The starting design is a 70-residue minibinder that lays two helices against a putative bacterial PTS system cellobiose-specific IIB component (Cel A). All structures and effects described here come from computational prediction, and none has been measured.

Target sequence: MKTLMIVCAGGVTSSLMAQNVVKSAVSEGLDAILVFPEDVKYKDRFRENFGGWDLVVVMGPVGGITAGKFRDYKEQVDAVLVAPQVKYMYKTVEEVLGELAIPCANIDSLDFGRMRGDKILVQGLALIDQKNSK

Starting design: DRKKAEAQQFQSDFFDRIGRAASKILDAAPAEGATADRLLQISAEFDVEWEEPYRTYREQWQALLERLRQ

Predicted complex (target, then binder):
């Protein structure tokens, strides 16, 4: 199971874009689903509910990383993508995740705005593969 | 399995409806030239319009997960 987190400002448009990432994964034959931070927070419950999935995409607010609570579920998240609406927080996000050895990157603003779930999927899987190749 | 299919279908039912609405707005915008800033503005307006259905979806999603866990 691979878990990709996308951090955002919290609106439905971000979840719609994340759903397009899920749809792209499904079209490639993966069992993929969109979830939220409350679904990931408790490790045992998360594994019980989603352990049989190939890709879990978590959509959550950037404050979930920057407010000091991310350590509670850091083992459940393999990589983080940062939506353009919260790009101004990227440096802080990178510092937190760097201490936890979690790779992160910005989502291109046009790819986000056009909901290019295919491109964002490739980006997210490449980050997860980067982590696993160490 | 049947639980994965039910969860995926529940999710698709909501986001297919929203995706159709978003596509109409994005397709109507090509003549204006789609800058990143313009697309993010459109997204913000869309988020306001769909705020209440989205909150309802998230509540229903939690209820579905609890039901499927049994």
């Amino acid at each position: 199971m691979k878990t990709l987190m996308i951090v955002c400002a919290g609106g439905v448009t971000s979840s719609l874009m994340a759903q397009n990432v899920v749809k792209s994964a499904v079209s490639e034959g993966l069992d993929a689903i969109l979830v939220f931070p409350e679904d990931v927070k408790y490790k045992d419950r998360f594994r019980e509910n989603f352990g049989g999935w190939d890709l879990v995409v978590v959509m959550g607010p950037v404050g979930g990383i920057t407010a000091g609570k991310f350590r509670d579920y850091k083992e459940q998240v393999d990589a983080v993508l940062v939506a353009p609406q919260v790009k101004y927080m990227y440096k802080t996000v990178e510092e937190v995740l760097g201490e936890l050895a979690i790779p992160c990157a910005n989502i291109d603003s046009l790819d986000f705005g056009r909901m290019r779930g295919d491109k964002i999927l490739v980006q997210g899987l490449a980050l997860i593969d980067q982590k696993n190749s160490k | 399995d049947r639980k994965k299919a039910e969860a995926q279908q529940f999710q698709s039912d909501f986001f297919d409806r929203i995706g159709r609405a978003a596509s109409k707005i994005l397709d109507a915008a090509p003549a204006e030239g789609a800058t990143a800033d313009r697309l993010l503005q459109i997204s913000a307006e869309f988020d306001v319009e769909w705020e209440e259905p989205y909150r309802t979806y998230r509540e229903q999603w939690q209820a579905l997960l609890e039901r499927l866990r049994q």

On the binder's first helix, F14, F15 and I18 cover a patch around target V12 and L16. The second helix runs from target L110 and F112, past G11–T13, to F36, E38 and D39. This design is the first baseline.

## Design 1: E66R

E66, late in the second helix, only grazes target R45. Arginine leaves predicted binding about the same, and the baseline stays. R66 finds no lasting partner, so the site probably lies too far out for its charge to matter.

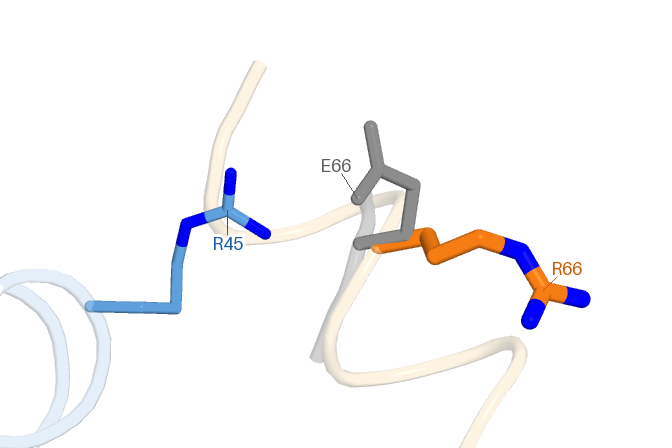
E66R near target R45, with the old side chain gray, the new one orange and the target blue. Throughout, dashed lines are the polar contacts of just the one model drawn; the description keeps to bonds found in a majority of the models.

## Design 2: F15M and D16I

In the first helix, F15 rests against target S15, L16, Q19 and L34, while D16 forms a salt bridge with target K23. The pair brings a large predicted loss and is dropped. M15 reaches only target L16 and Q19, and I16 has no steady contact. Flexible methionine may fill the site less well than a broad ring, though this design cannot separate the two edits.

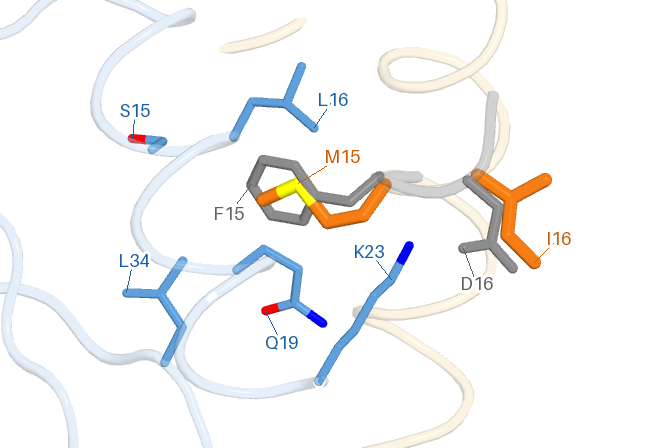
F15M and D16I with target S15, L16, Q19, K23 and L34.

## Design 3: Q11N and I18V

Also in the first helix, Q11 hydrogen-bonds to the backbone of target L34 and touches Q19, I33 and L34, while binder I18 meets target L16. Shortening both is predicted to improve binding, and this becomes the baseline. N11 keeps just the hydrogen bond, and V18 reaches target V12 as well as L16. Binder W50 and W61 gain contacts with target V12 and V35, respectively. Smaller side chains may let the helices settle better, but neither edit can be credited alone.

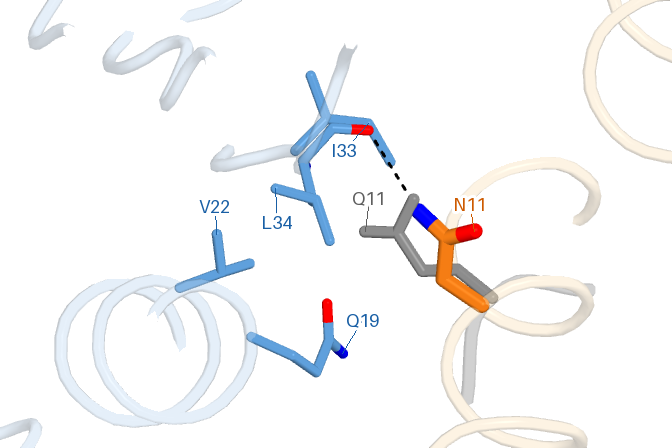
Q11N with target Q19, V22, I33 and L34.

## Design 4: A34V, D47G and R58L

A34 sits in the binder's loop without a steady partner. In the second helix, D47 hydrogen-bonds to target T13 and the backbone of V12 and T13, while binder R58 lies on target F36 and pairs with E38. The predicted effect is strongly negative, and the edits are discarded. No reliable pose emerges, so new contacts cannot be read. Removing two polar anchors is a plausible cause, and glycine may also loosen the helix.

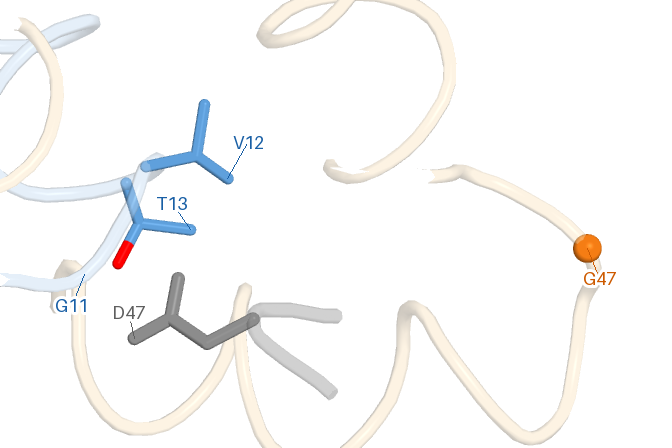
D47G laid onto the earlier design's pose, with target G11, V12 and T13.

## Design 5: Q62Y

Q62, in the second helix, hydrogen-bonds to target D39. Tyrosine is expected to hurt and is not kept. The ring lies against target F36 and E38 instead, and may be too bulky for this acidic edge.

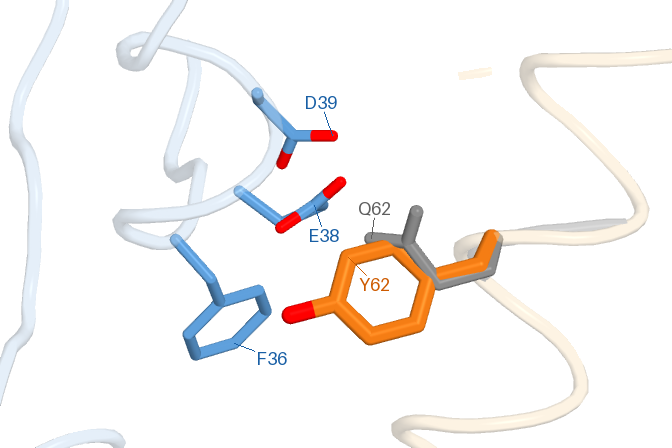
Q62Y with target F36, E38 and D39.

## Design 6: S12N

S12, in the first helix, brushes target Q19. The predicted effect is neutral, so serine stays for now. N12 hydrogen-bonds to target Q19, but an exposed bond probably earns little when water can supply the same thing.

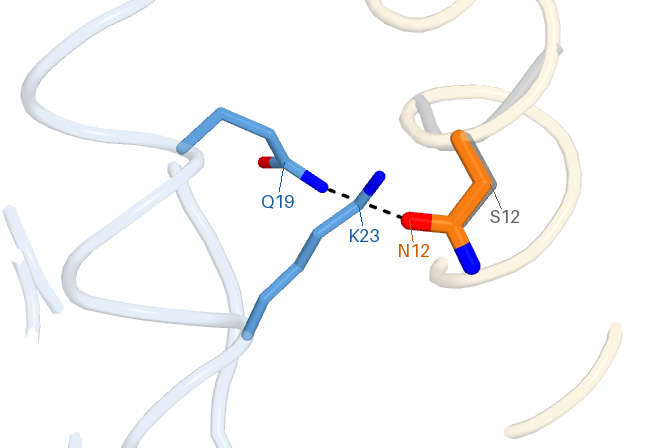
S12N with target Q19 and K23.

## Design 7: Y57F and Q62R

Y57 rests on target F36, and Q62 bonds to target D39. Together these second-helix edits are predicted to impair binding, leaving the baseline as it is. F57 keeps the ring contact, whereas R62 moves to target E38 without forming a salt bridge. As with tyrosine, a larger residue at 62 may fit poorly, although the missing hydroxyl at 57 could contribute.

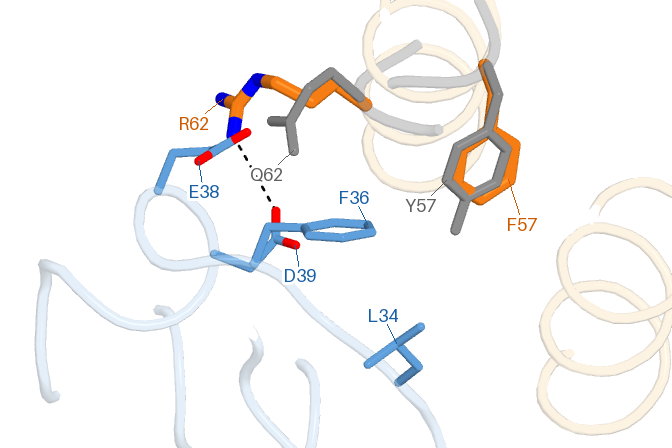
Y57F and Q62R with target L34, F36, E38 and D39.

## Design 8: N11S and R58F

N11 bonds to the backbone of target L34, and R58 engages target F36 and E38. The result is a predicted loss, and neither edit is kept. S11 seems too short for the backbone bond, and F58 touches both old partners but cannot form a salt bridge. Binder D47 also loses its bond to the target T13 side chain, and binder F14 and F15 lose some packing. Any of these changes could be responsible.

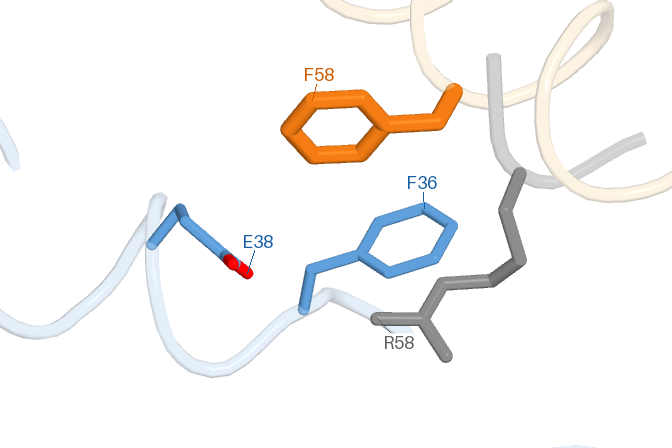
R58F with target F36 and E38.

## Design 9: R58Y and L65H

R58 pairs with target E38, while L65, two turns along, lies against target D39 and F50. This combination is expected to hurt and is set aside. Y58 stays on target F36 and hydrogen-bonds to E38. H65 touches target F50 and bonds to N49, while binder Q62 lets go of target D39. The new neutral bonds may not make up for the charge pair.

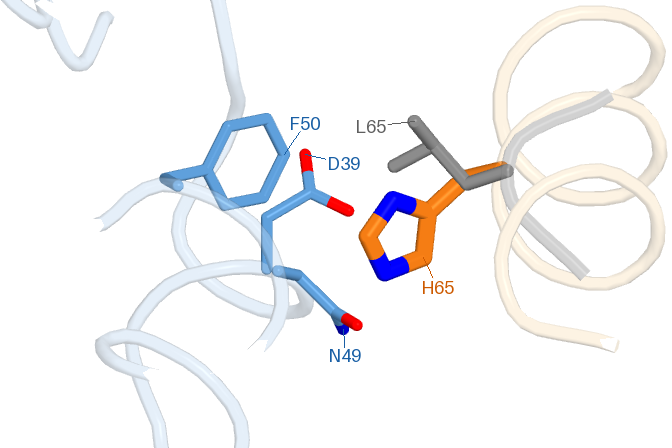
L65H with target D39, N49 and F50.

## Design 10: A22L

A22, in the first helix, is just within reach of target L16. Leucine gives a predicted gain and joins the baseline. L22 makes only glancing contact with target L16 and M115, while binder L40 regains a contact with target F112. Better filling of a hydrophobic gap is plausible, though such light contacts explain the gain only partly.

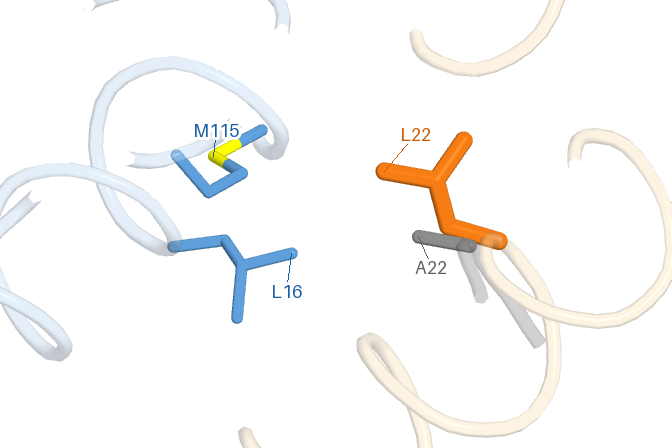
A22L with target L16 and M115.

## Design 11: F14H, D47W and W50Y

F14 and W50 meet target V12 from separate helices, beside the bonds D47 makes to target V12 and T13. The edits are predicted to impair binding severely and are dropped. The pose shifts: H14 moves to target F36, Y50 loses steady contact, and W47 lies on target V12 and bonds to the G10 backbone. Binder F15 also leaves target S15 and L16. Tryptophan probably cannot replace the compact carboxylate, and the other edits may weaken the hydrophobic cover.

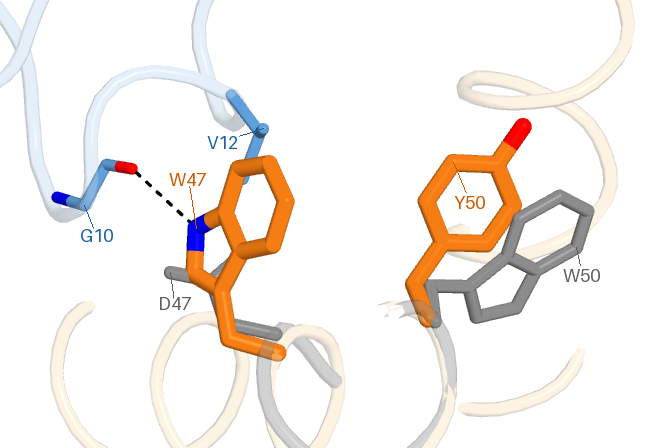
D47W and W50Y with target G10 and V12, the old binder laid onto the new pose.

## Design 12: K4Q

K4, near the binder's N-terminus, forms a salt bridge with target D31, bonds to the G52 backbone and touches W53. Glutamine is expected neither to help nor to hurt, and lysine stays. Q4 retains only target W53, suggesting that polar contacts at this rim contribute little.

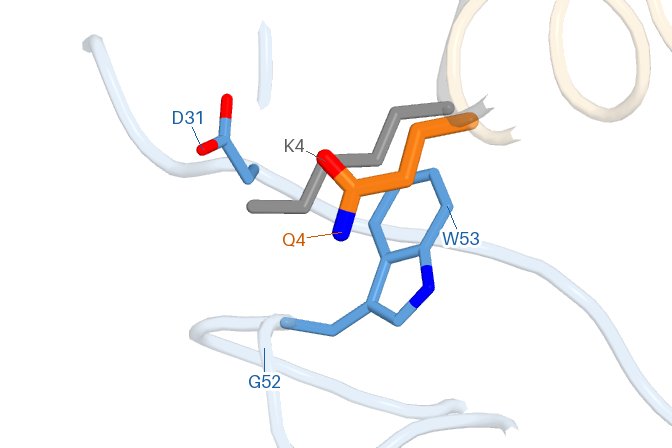
K4Q with target D31, G52 and W53.

## Design 13: Q8R

One turn along, Q8 bonds to the backbone of target A32 and leans on W53. Predicted binding is essentially unchanged, as is the baseline. R8 trades both contacts for a salt bridge with target D31, apparently an even exchange.

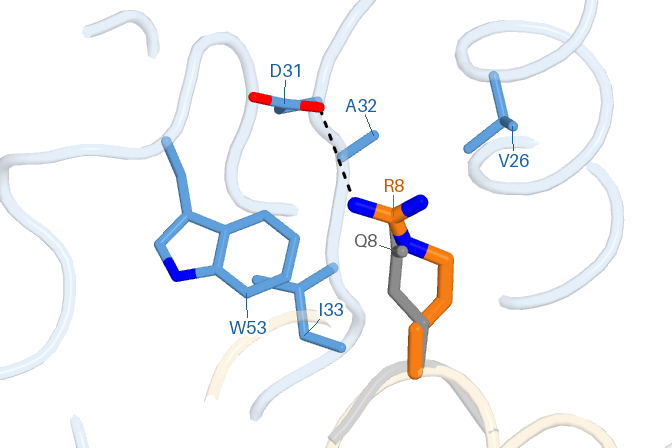
Q8R with target V26, D31, A32, I33 and W53.

## Design 14: L40P, D47P and R69E

Along the second helix, L40 sits against target P84, Q85 and F112, D47 holds target V12 and T13, and R69 lies near the like-charged target R45. The predicted loss is large, and nothing carries forward. P40 has no steady contact and P47 makes none of the old bonds, though E69 pairs with target R45 and bonds to N49. Two prolines likely distort the helix as well as removing contacts, outweighing any benefit from the charge match.

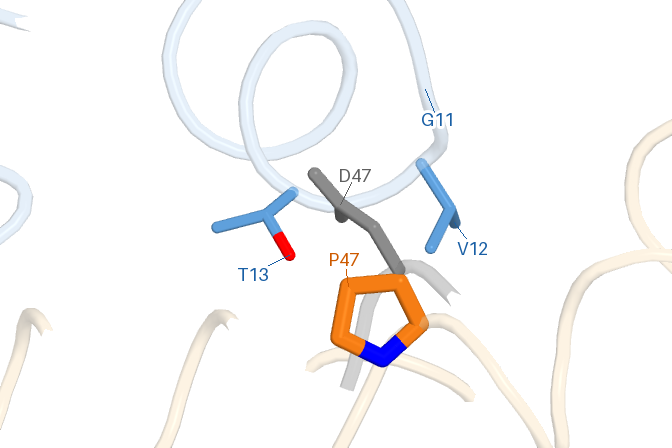
D47P with target G11, V12 and T13.

## Design 15: D16T

D16 forms the first helix's salt bridge to target K23. Threonine has little predicted effect and is not adopted. T16 has no lasting contact, so the bridge seems dispensable. That points to F15M as the likelier cause of the loss in design 2, although isoleucine at 16 is not tested alone.

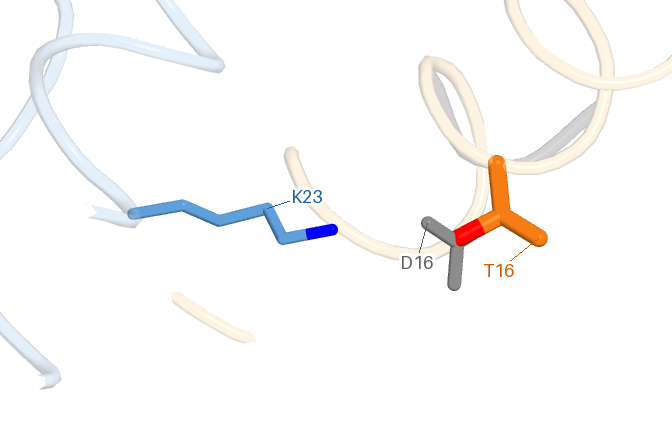
D16T with target K23.

## Design 16: S12N, P30I and L65Q

S12 skims target Q19, P30 ends the first helix without a steady partner, and L65 rests on target D39 and F50. The predicted effect is positive, and all three edits enter the baseline. N12 bonds to target Q19, I30 reaches target R114, and binder L22 now meets target T13. Q65 only brushes its old partners, and binder Q62 loses its bond to target D39. Since S12N alone was neutral earlier, replacing proline may be what helps, by adding contact and steadying the helix end, but no design isolates it.

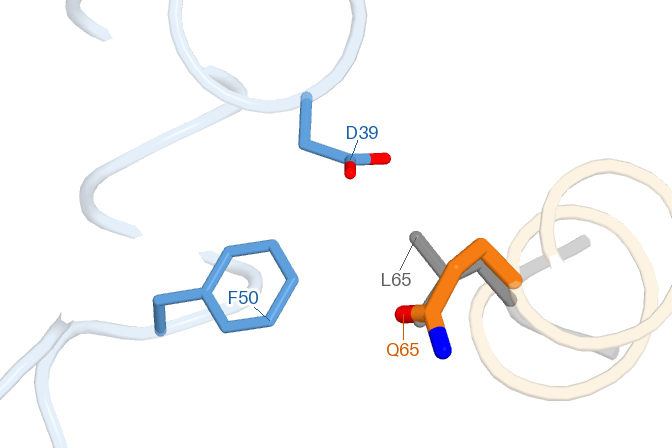
L65Q with target D39 and F50.

## Design 17: S43N

S43, in the second helix, lies against target T13. Asparagine brings neither a predicted gain nor a loss, so serine remains. N43 touches the same residue, suggesting room for either small polar side chain.

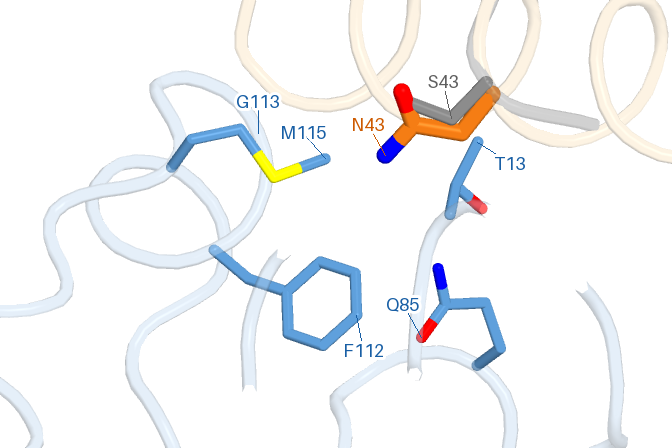
S43N with target T13, Q85, F112, G113 and M115.

## The resulting design

Design 16 is the best overall. It carries Q11N, S12N, I18V, A22L, P30I and L65Q, with a confidently modelled interface and a large predicted gain over the start.

Final sequence: DRKKAEAQQFNNDFFDRVGRALSKILDAAIAEGATADRLLQISAEFDVEWEEPYRTYREQWQALQERLRQ

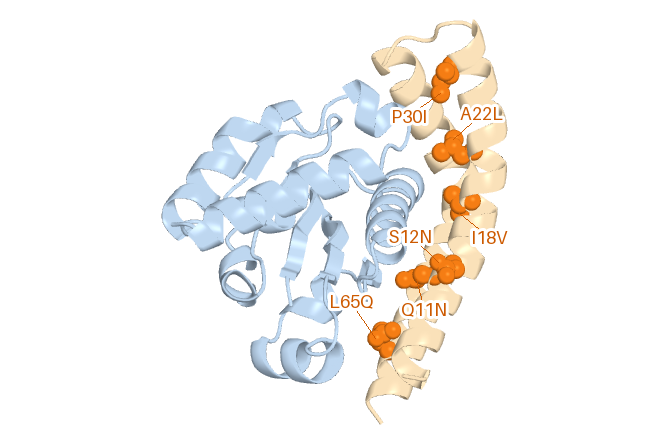
The final complex, with the target pale blue, the binder pale orange and side chains that differ from the start as orange spheres.

## What this target wants

The predictions favor aspartate at binder position 47, where a carboxylate can accept hydrogen bonds at the start of the target helix bearing V12 and T13. Every design replacing it fares far worse, though each includes other edits. Around it, they favor hydrophobic cover for target V12 and L16: aromatic rings at binder 14, 15 and 50, valine at 18 and leucine at 22.

Further along, the favored designs use N11 to bond to the target L34 backbone, Y57 and W61 to cover target F36, and R58 to pair with target E38. Toward the binder's loop, I30 and L40 supply nonpolar contact with target R114 and F112, respectively. Binder positions 4, 8, 12, 16, 43 and 66 tolerate the polar swaps tried singly, so an extra rim bond is not expected to help by itself. The predictions argue against bulky residues at 62 and, from combined edits only, against uncharged residues at 58, losing the ring at 15, and glycine or proline within the second helix.